# Fitting a minibinder to a bacterial antitoxin

Our target was a bacterial protein annotated as an addiction module antitoxin. The site ran across its helices, a strand and nearby loops, mixing hydrophobic side chains with polar and charged ones.

Target sequence: MPDSPKPAVEVFFTPEFKRNVRALAKKYHHIHSDVQPFIEQLQRGEFIGDQVQGTGYTIFKVRIRNSDVSRGKSGGYRVVYYLKTATAVILVTIYSKTEQADISSAKIKKILSEFGK

The starting minibinder, 84 residues long: GIKEEFLARMRQLRRERREVKRKIRATKAQIRAAKARGEEGAEEAAQLRRRLVLLNYMKWGIELQMDEARDDYRAGLRAQRGEQ

The two are predicted to dock like this:
């Protein structure tokens, strides 16, 4: 029959991503509910955000609202993810822009090299 | 006092975790049922596995909030003793 279903996208988490969520959760109690809609978007194949150059990987950076901070500020979470295949995405890291400068390409490469095991 | 507030917070979080655990168990049972149907159930099983990822993610969030409630309680006790 003609129609094949849309491929499901599997989402994985690096240890770095998990550590950062744990650290941020101490200050931002709603981080999990803030991030969940984004995980759902990835699972549907909606690869949003801006591509990060210079890493050698297909890397995106996306802004996610932080419901624990004042609206209208440029603060919020930044999530970096790796589109490994059309059906596999790895959440590389997360940070709060109000607490950390943008992540470097070197750091992204290091996180991914340690995850590949 | 701070103990009563802590215990109330923990009861709420334990209730939420029980609800998520119940959903996880139900989802796992549904995955088994879908897999038993072979290829006809394969896409349903994959969808249910994606749901399971989200449920486990939310359970992890609740568990972190429980850890934080414990930390807050300990800090509150230290503050009370430090003011003496």
């Amino acid at each position: 029959m003609p129609d094949s279903p849309k491929p499901a996208v599997e989402v994985f988490f690096t240890p770095e991503f998990k550590r950062n969520v744990r650290a941020l959760a101490k200050k931002y109690h709603h981080i999990h509910s803030d991030v969940q809609p984004f995980i759902e978007q990835l699972q549907r194949g909606e690869f949003i955000g801006d591509q990060v150059q210079g890493t050698g990987y297909t890397i995106f950076k996306v802004r996610i609202r932080n419901s624990d901070v004042s609206r209208g500020k440029s603060g919020g979470y930044r999530v970096v993810y790796y589109l490994k295949t059309a059906t596999a995405v790895i959440l590389v890291t997360i940070y709060s822009k109000t607490e950390q400068a943008d992540i470097s390409s070197a750091k992204i490469k290091k996180i991914l090299s340690e995850f590949g095991k | 006092g701070i103990k009563e507030e802590f215990l109330a917070r923990m009861r709420q979080l334990r209730r939420e975790r029980r609800e998520v655990k119940r959903k996880i168990r139900a989802t796992k049972a549904q995955i088994r049922a879908a897999k038993a149907r072979g290829e006809e159930g394969a896409e349903e099983a994959a969808q249910l596995r994606r749901r399971l990822v989200l449920l486990n993610y939310m359970k992890w969030g609740i568990e972190l909030q429980m850890d934080e409630a414990r930390d807050d309680y300990r800090a509150g006790l230290r503050a009370q003793r430090g003011e003496q």

Every structure and outcome you will meet here was computed, and none was measured. Each trial altered the best design so far, which we will call the baseline, and all substitutions lay in the binder's second helix.

## Trial 1: W60M and L64M

With W60M and L64M together, predicted binding was greatly reduced. The binder's W60 had rested against target K18 and V21, and its L64 against target R22. With two flexible methionines there, the binder could not be placed reliably, and we cannot divide the blame from this trial.

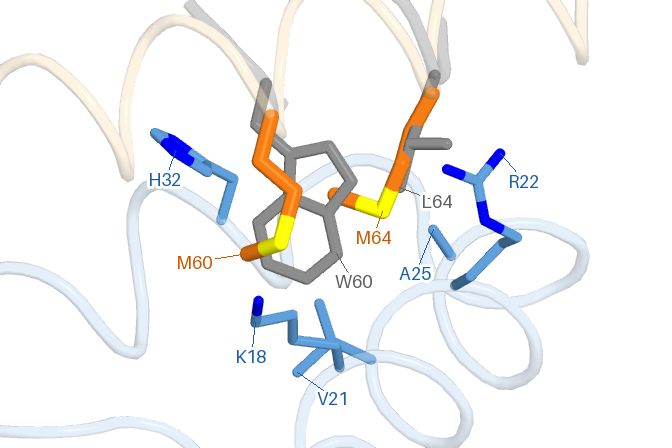
W60M and L64M near target K18, V21, R22, A25 and H32, with old side chains gray, new ones orange and target residues blue. These views use one predicted model apiece and draw its polar contacts as dashes; the description keeps to bonds found in a majority of the models.

## Trial 2: Y57R

Y57R sharply reduced predicted binding. The tyrosine had nestled among target F13, H32, V35, Q36 and I39, and hydrogen-bonded to the H32 backbone. Arginine gave no dependable complex, probably because this largely hydrophobic pocket offered little to offset a buried charge.

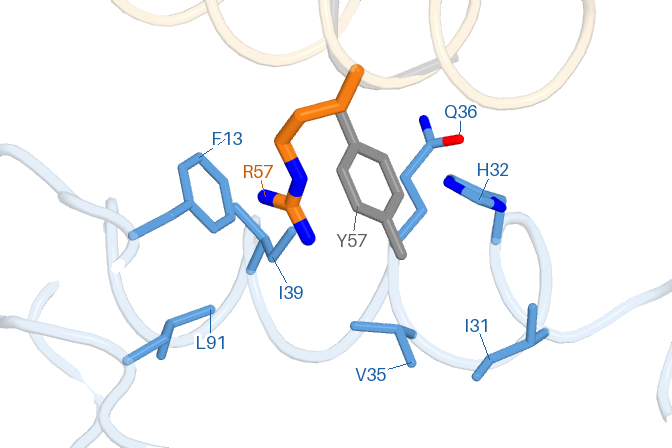
Y57R, laid onto the earlier design's pose, among target F13, H32, V35, Q36 and I39.

## Trial 3: W60Q

Next came W60Q, and predicted binding was greatly reduced. No convincing bound arrangement remained. A tryptophan ring can cover target V21 and the hydrocarbon stretch of K18, which the smaller, polar glutamine presumably could not do.

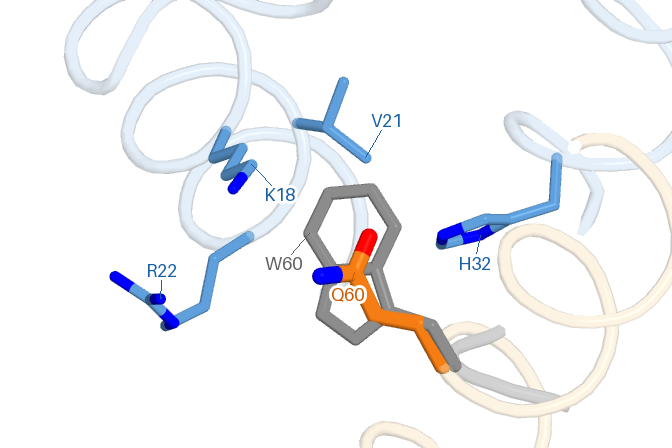
W60Q beside target K18, V21, R22 and H32.

## Trial 4: D71F

D71F reduced predicted binding by a wide margin. The aspartate had made no lasting contact with the target, yet phenylalanine left the binder's placement uncertain. The contacts do not explain this result.

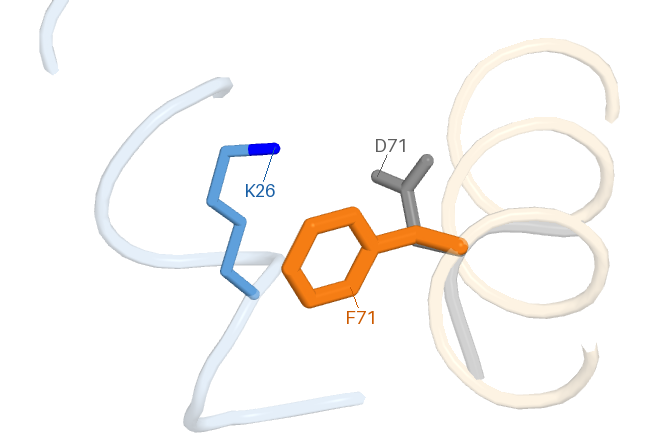
D71F, overlaid on the earlier design's pose, with target K26.

## Trial 5: V53S

Under V53S, predicted binding was reduced. Valine had only grazed target V11 and Q43. Serine hydrogen-bonded to the V11 backbone, and binder E68 gained a hydrogen bond to target H29. Those bonds may not have repaid the cost of pulling polar groups away from water.

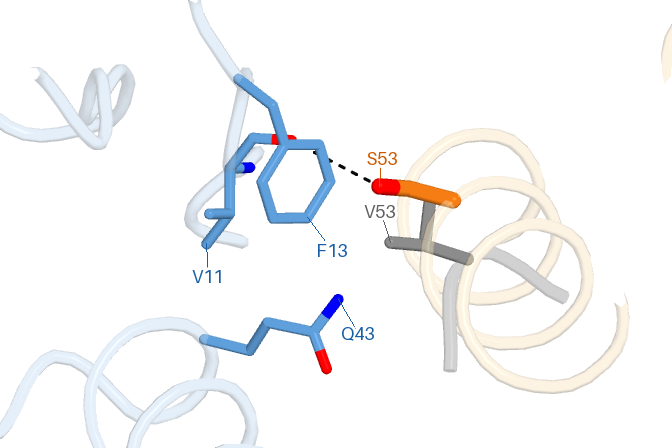
V53S near target V11, F13 and Q43.

## Trial 6: W60D

W60D left predicted binding greatly reduced. You might expect aspartate to pair with target K18 or R22, but no reliable complex emerged. As with methionine and glutamine, the likely problem was losing the broad ring that had covered target K18 and V21.

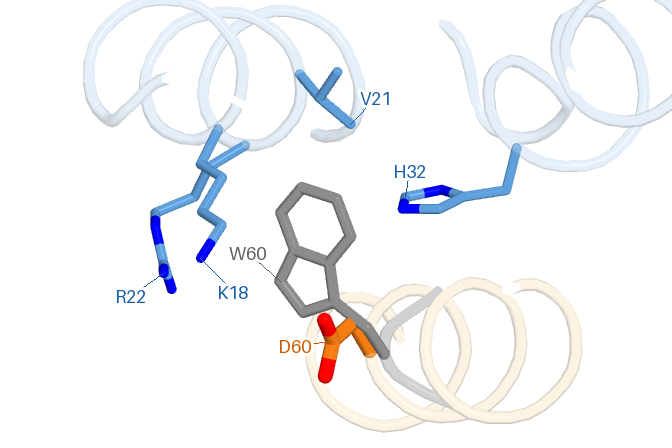
W60D beside target K18, V21, R22 and H32.

## Trial 7: L54A

The substitution L54A strongly reduced predicted binding. Leucine had reached target I39, E40 and Q43, whereas the alanine variant had no well-defined position on the target. A lone methyl group was probably too short to fill that space.

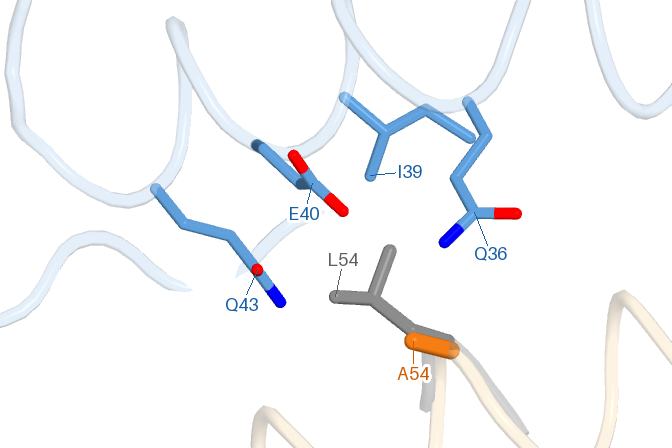
L54A, placed on the earlier design's pose, facing target Q36, I39, E40 and Q43.

## Trial 8: L64E

With L64E, predicted binding was reduced. Glutamate kept leucine's contact with target R22, added a salt bridge to it and touched target H32, while binder E68 hydrogen-bonded to target H29. Surface salt bridges compete with water, so leucine's nonpolar packing may have been worth more. The starting design remained our baseline.

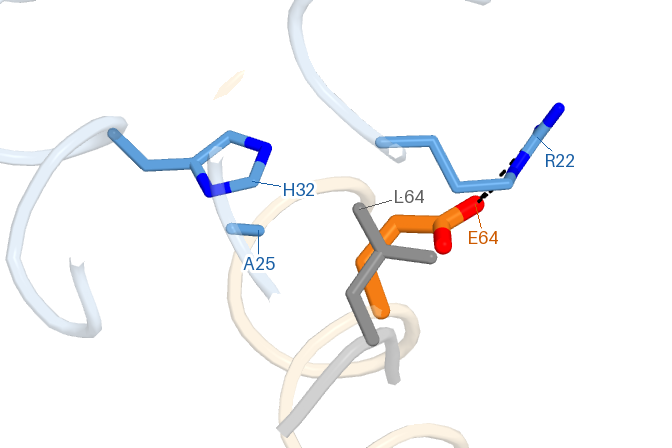
L64E near target R22, A25 and H32.

## Trial 9: Y57W

Y57W improved predicted binding. Like tyrosine, tryptophan met target F13, H32, V35 and I39 and hydrogen-bonded to the H32 backbone. It gave up target Q36 but reached F17 and V21, suggesting that the larger ring filled the pocket better while still supplying a hydrogen-bond donor. This variant became the baseline.

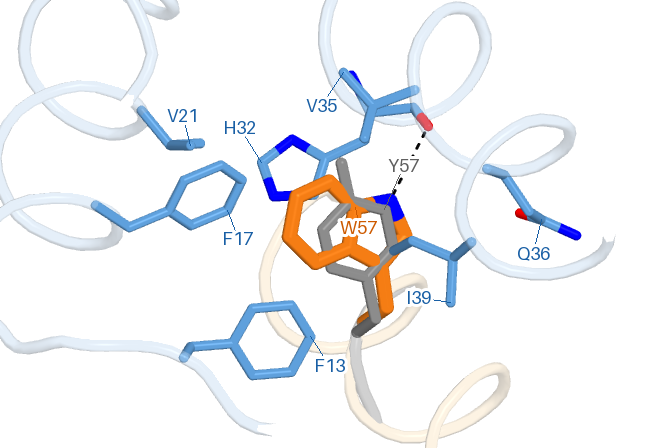
Y57W among target F13, F17, V21, H32, V35, Q36 and I39.

## Trial 10: E68Q

After E68Q, predicted binding was essentially unchanged. Glutamate had brushed target K26, and glutamine lay against target H29 instead. This exchange at the edge of the interface seemed to matter little, and the baseline kept E68.

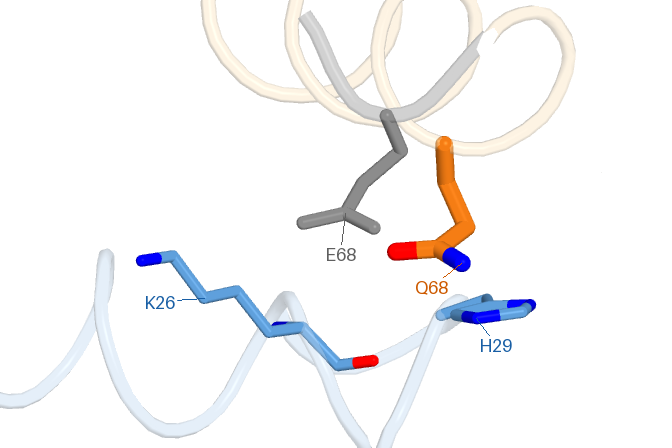
E68Q with target K26 and H29.

## Trial 11: L54S and L64N

Pairing L54S with L64N reduced predicted binding. Binder L54 had pressed against target I39 and E40, whereas serine only skimmed Q36, E40 and Q43. At position 64, asparagine traded leucine's contact with target R22 for one with A25 and a hydrogen bond to H32. Binder W57 also picked up target Q36. Losing either leucine's hydrophobic surface could have outweighed these gains.

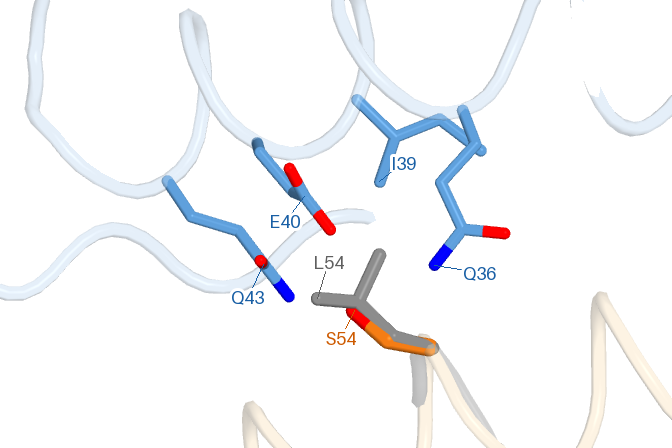
L54S facing target Q36, I39, E40 and Q43.

## Trial 12: R50Y and V53A

When R50Y and V53A came together, predicted binding was greatly reduced. Tyrosine retained the contact with target A8 and the backbone hydrogen bond to Q43, but lost arginine's packing against Q43. Binder V53, which in this baseline sat against target F13, became an alanine that scarcely reached target Q43. Either loss, or both, could have been responsible.

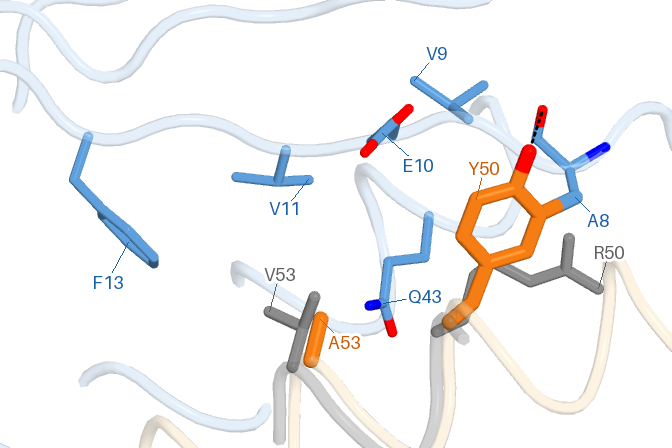
R50Y and V53A near target A8, V9, E10, V11, F13 and Q43.

## Trial 13: R50L and E68Q

When R50L and E68Q came together, predicted binding was improved. Leucine preserved arginine's contacts with target A8 and Q43, including the backbone hydrogen bond, and added packing against E10. Binder Q68 again settled against target H29, and W57 gained target Q36.

Because E68Q alone had made little difference to the same baseline, R50L probably supplied the benefit, perhaps by fitting this surface more snugly than a long, charged arginine. Both substitutions entered the baseline, alongside Y57W.

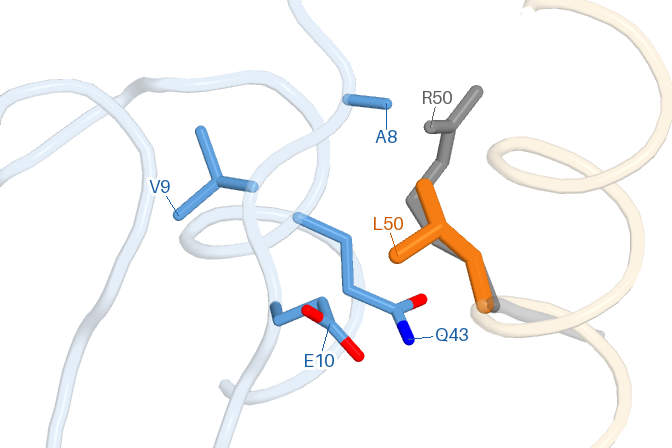
R50L beside target A8, V9, E10 and Q43.

## Trial 14: E43D and L54S

E43D with L54S reduced predicted binding. The binder's E43 had lightly touched target K6, and the shorter aspartate held no steady contact. Serine replaced leucine's packing against target I39, E40 and Q43 with a faint touch on Q43.

Elsewhere, binder R49 reached target E10 and L50 reached V9, but W57 lost target V21 and changed its hydrogen bonding to H32, while W60 lost H32. The earlier L54A result makes position 54 the likelier cause, although this trial did not separate the two.

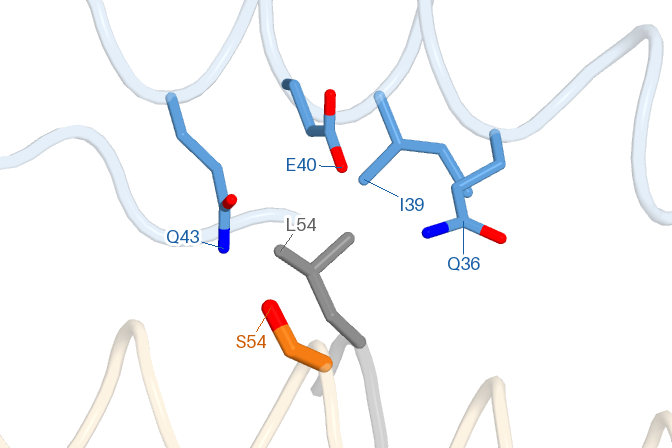
L54S near target Q36, I39, E40 and Q43.

## Trial 15: M58E

M58E left predicted binding about unchanged. Methionine had only grazed target Q36, and glutamate only grazed H32. Binder D67 gained a salt bridge with target R22, and W57 gained hydrogen bonds to H32, while binder L50, L54 and W60 lost packing against target E10, I39 and H32, respectively. These shifts may have cancelled out, and the baseline kept M58.

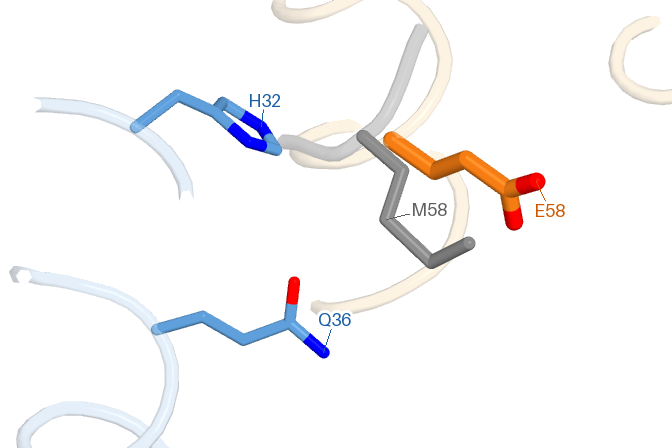
M58E with target H32 and Q36.

## Trial 16: L54R and M58R

With L54R and M58R, predicted binding was reduced. Binder R54 stayed against target E40 and hydrogen-bonded to Q43, but lost leucine's packing against I39 and Q43. Position 58 remained marginal, brushing target H32 in place of Q36. The extra polar contacts of binder D67 and W57 reappeared, while W57 lost target V21 and W60 lost H32. Since position 58 had tolerated glutamate, losing L54 is the more plausible cause, though neither arginine was tried alone.

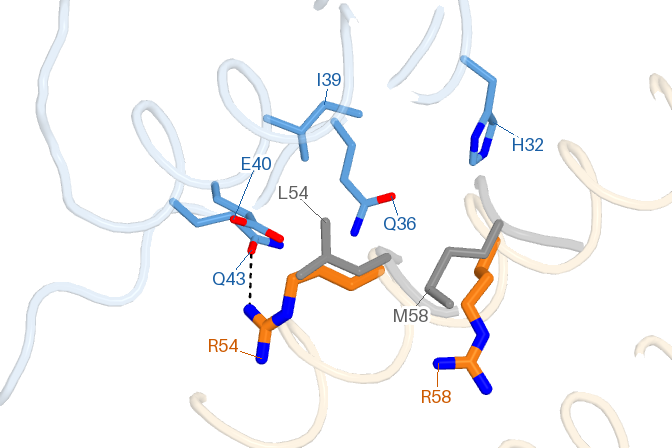
L54R and M58R facing target H32, Q36, I39, E40 and Q43.

## What this target wants from a binder

The best design came from trial 13. It carried R50L, Y57W and E68Q, and its predicted binding was greatly improved over the start, with a confidently modelled interface.

Its sequence: GIKEEFLARMRQLRRERREVKRKIRATKAQIRAAKARGEEGAEEAAQLRLRLVLLNWMKWGIELQMDQARDDYRAGLRAQRGEQ

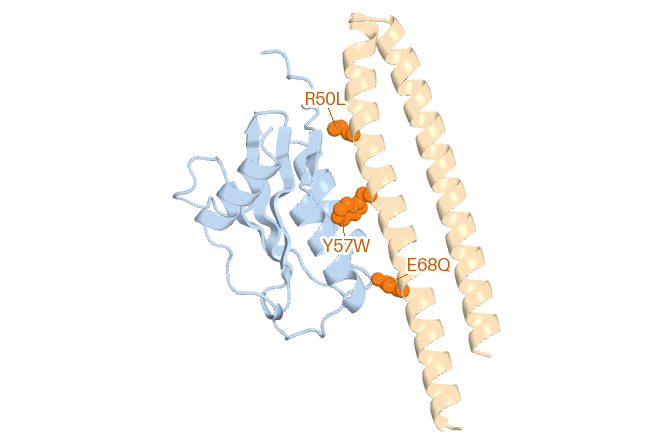
The whole final complex, with the target pale blue, the binder pale orange and side chains that differ from the start as orange spheres.

So what should you take away? The predictions favored one helix presenting a hydrophobic stripe. At its center, binder position 57 did best as tryptophan, filling the pocket around target F13, F17, V21, V35 and I39 and hydrogen-bonding to the H32 backbone. Position 60 also favored tryptophan, spread across target K18, V21, R22 and H32.

Around those rings, the predictions favored leucine at 50 against target A8, E10 and Q43, valine at 53 against F13, leucine at 54 against I39, E40 and Q43, and leucine at 64 against R22 and H32. At the margins, binder R49 formed a salt bridge with target E10, although its worth went untested, and positions 58 and 68 each tolerated a change of charge.

The predictions argued against phenylalanine at 71, and against small, polar or charged side chains within the stripe, even when they brought a new hydrogen bond or salt bridge.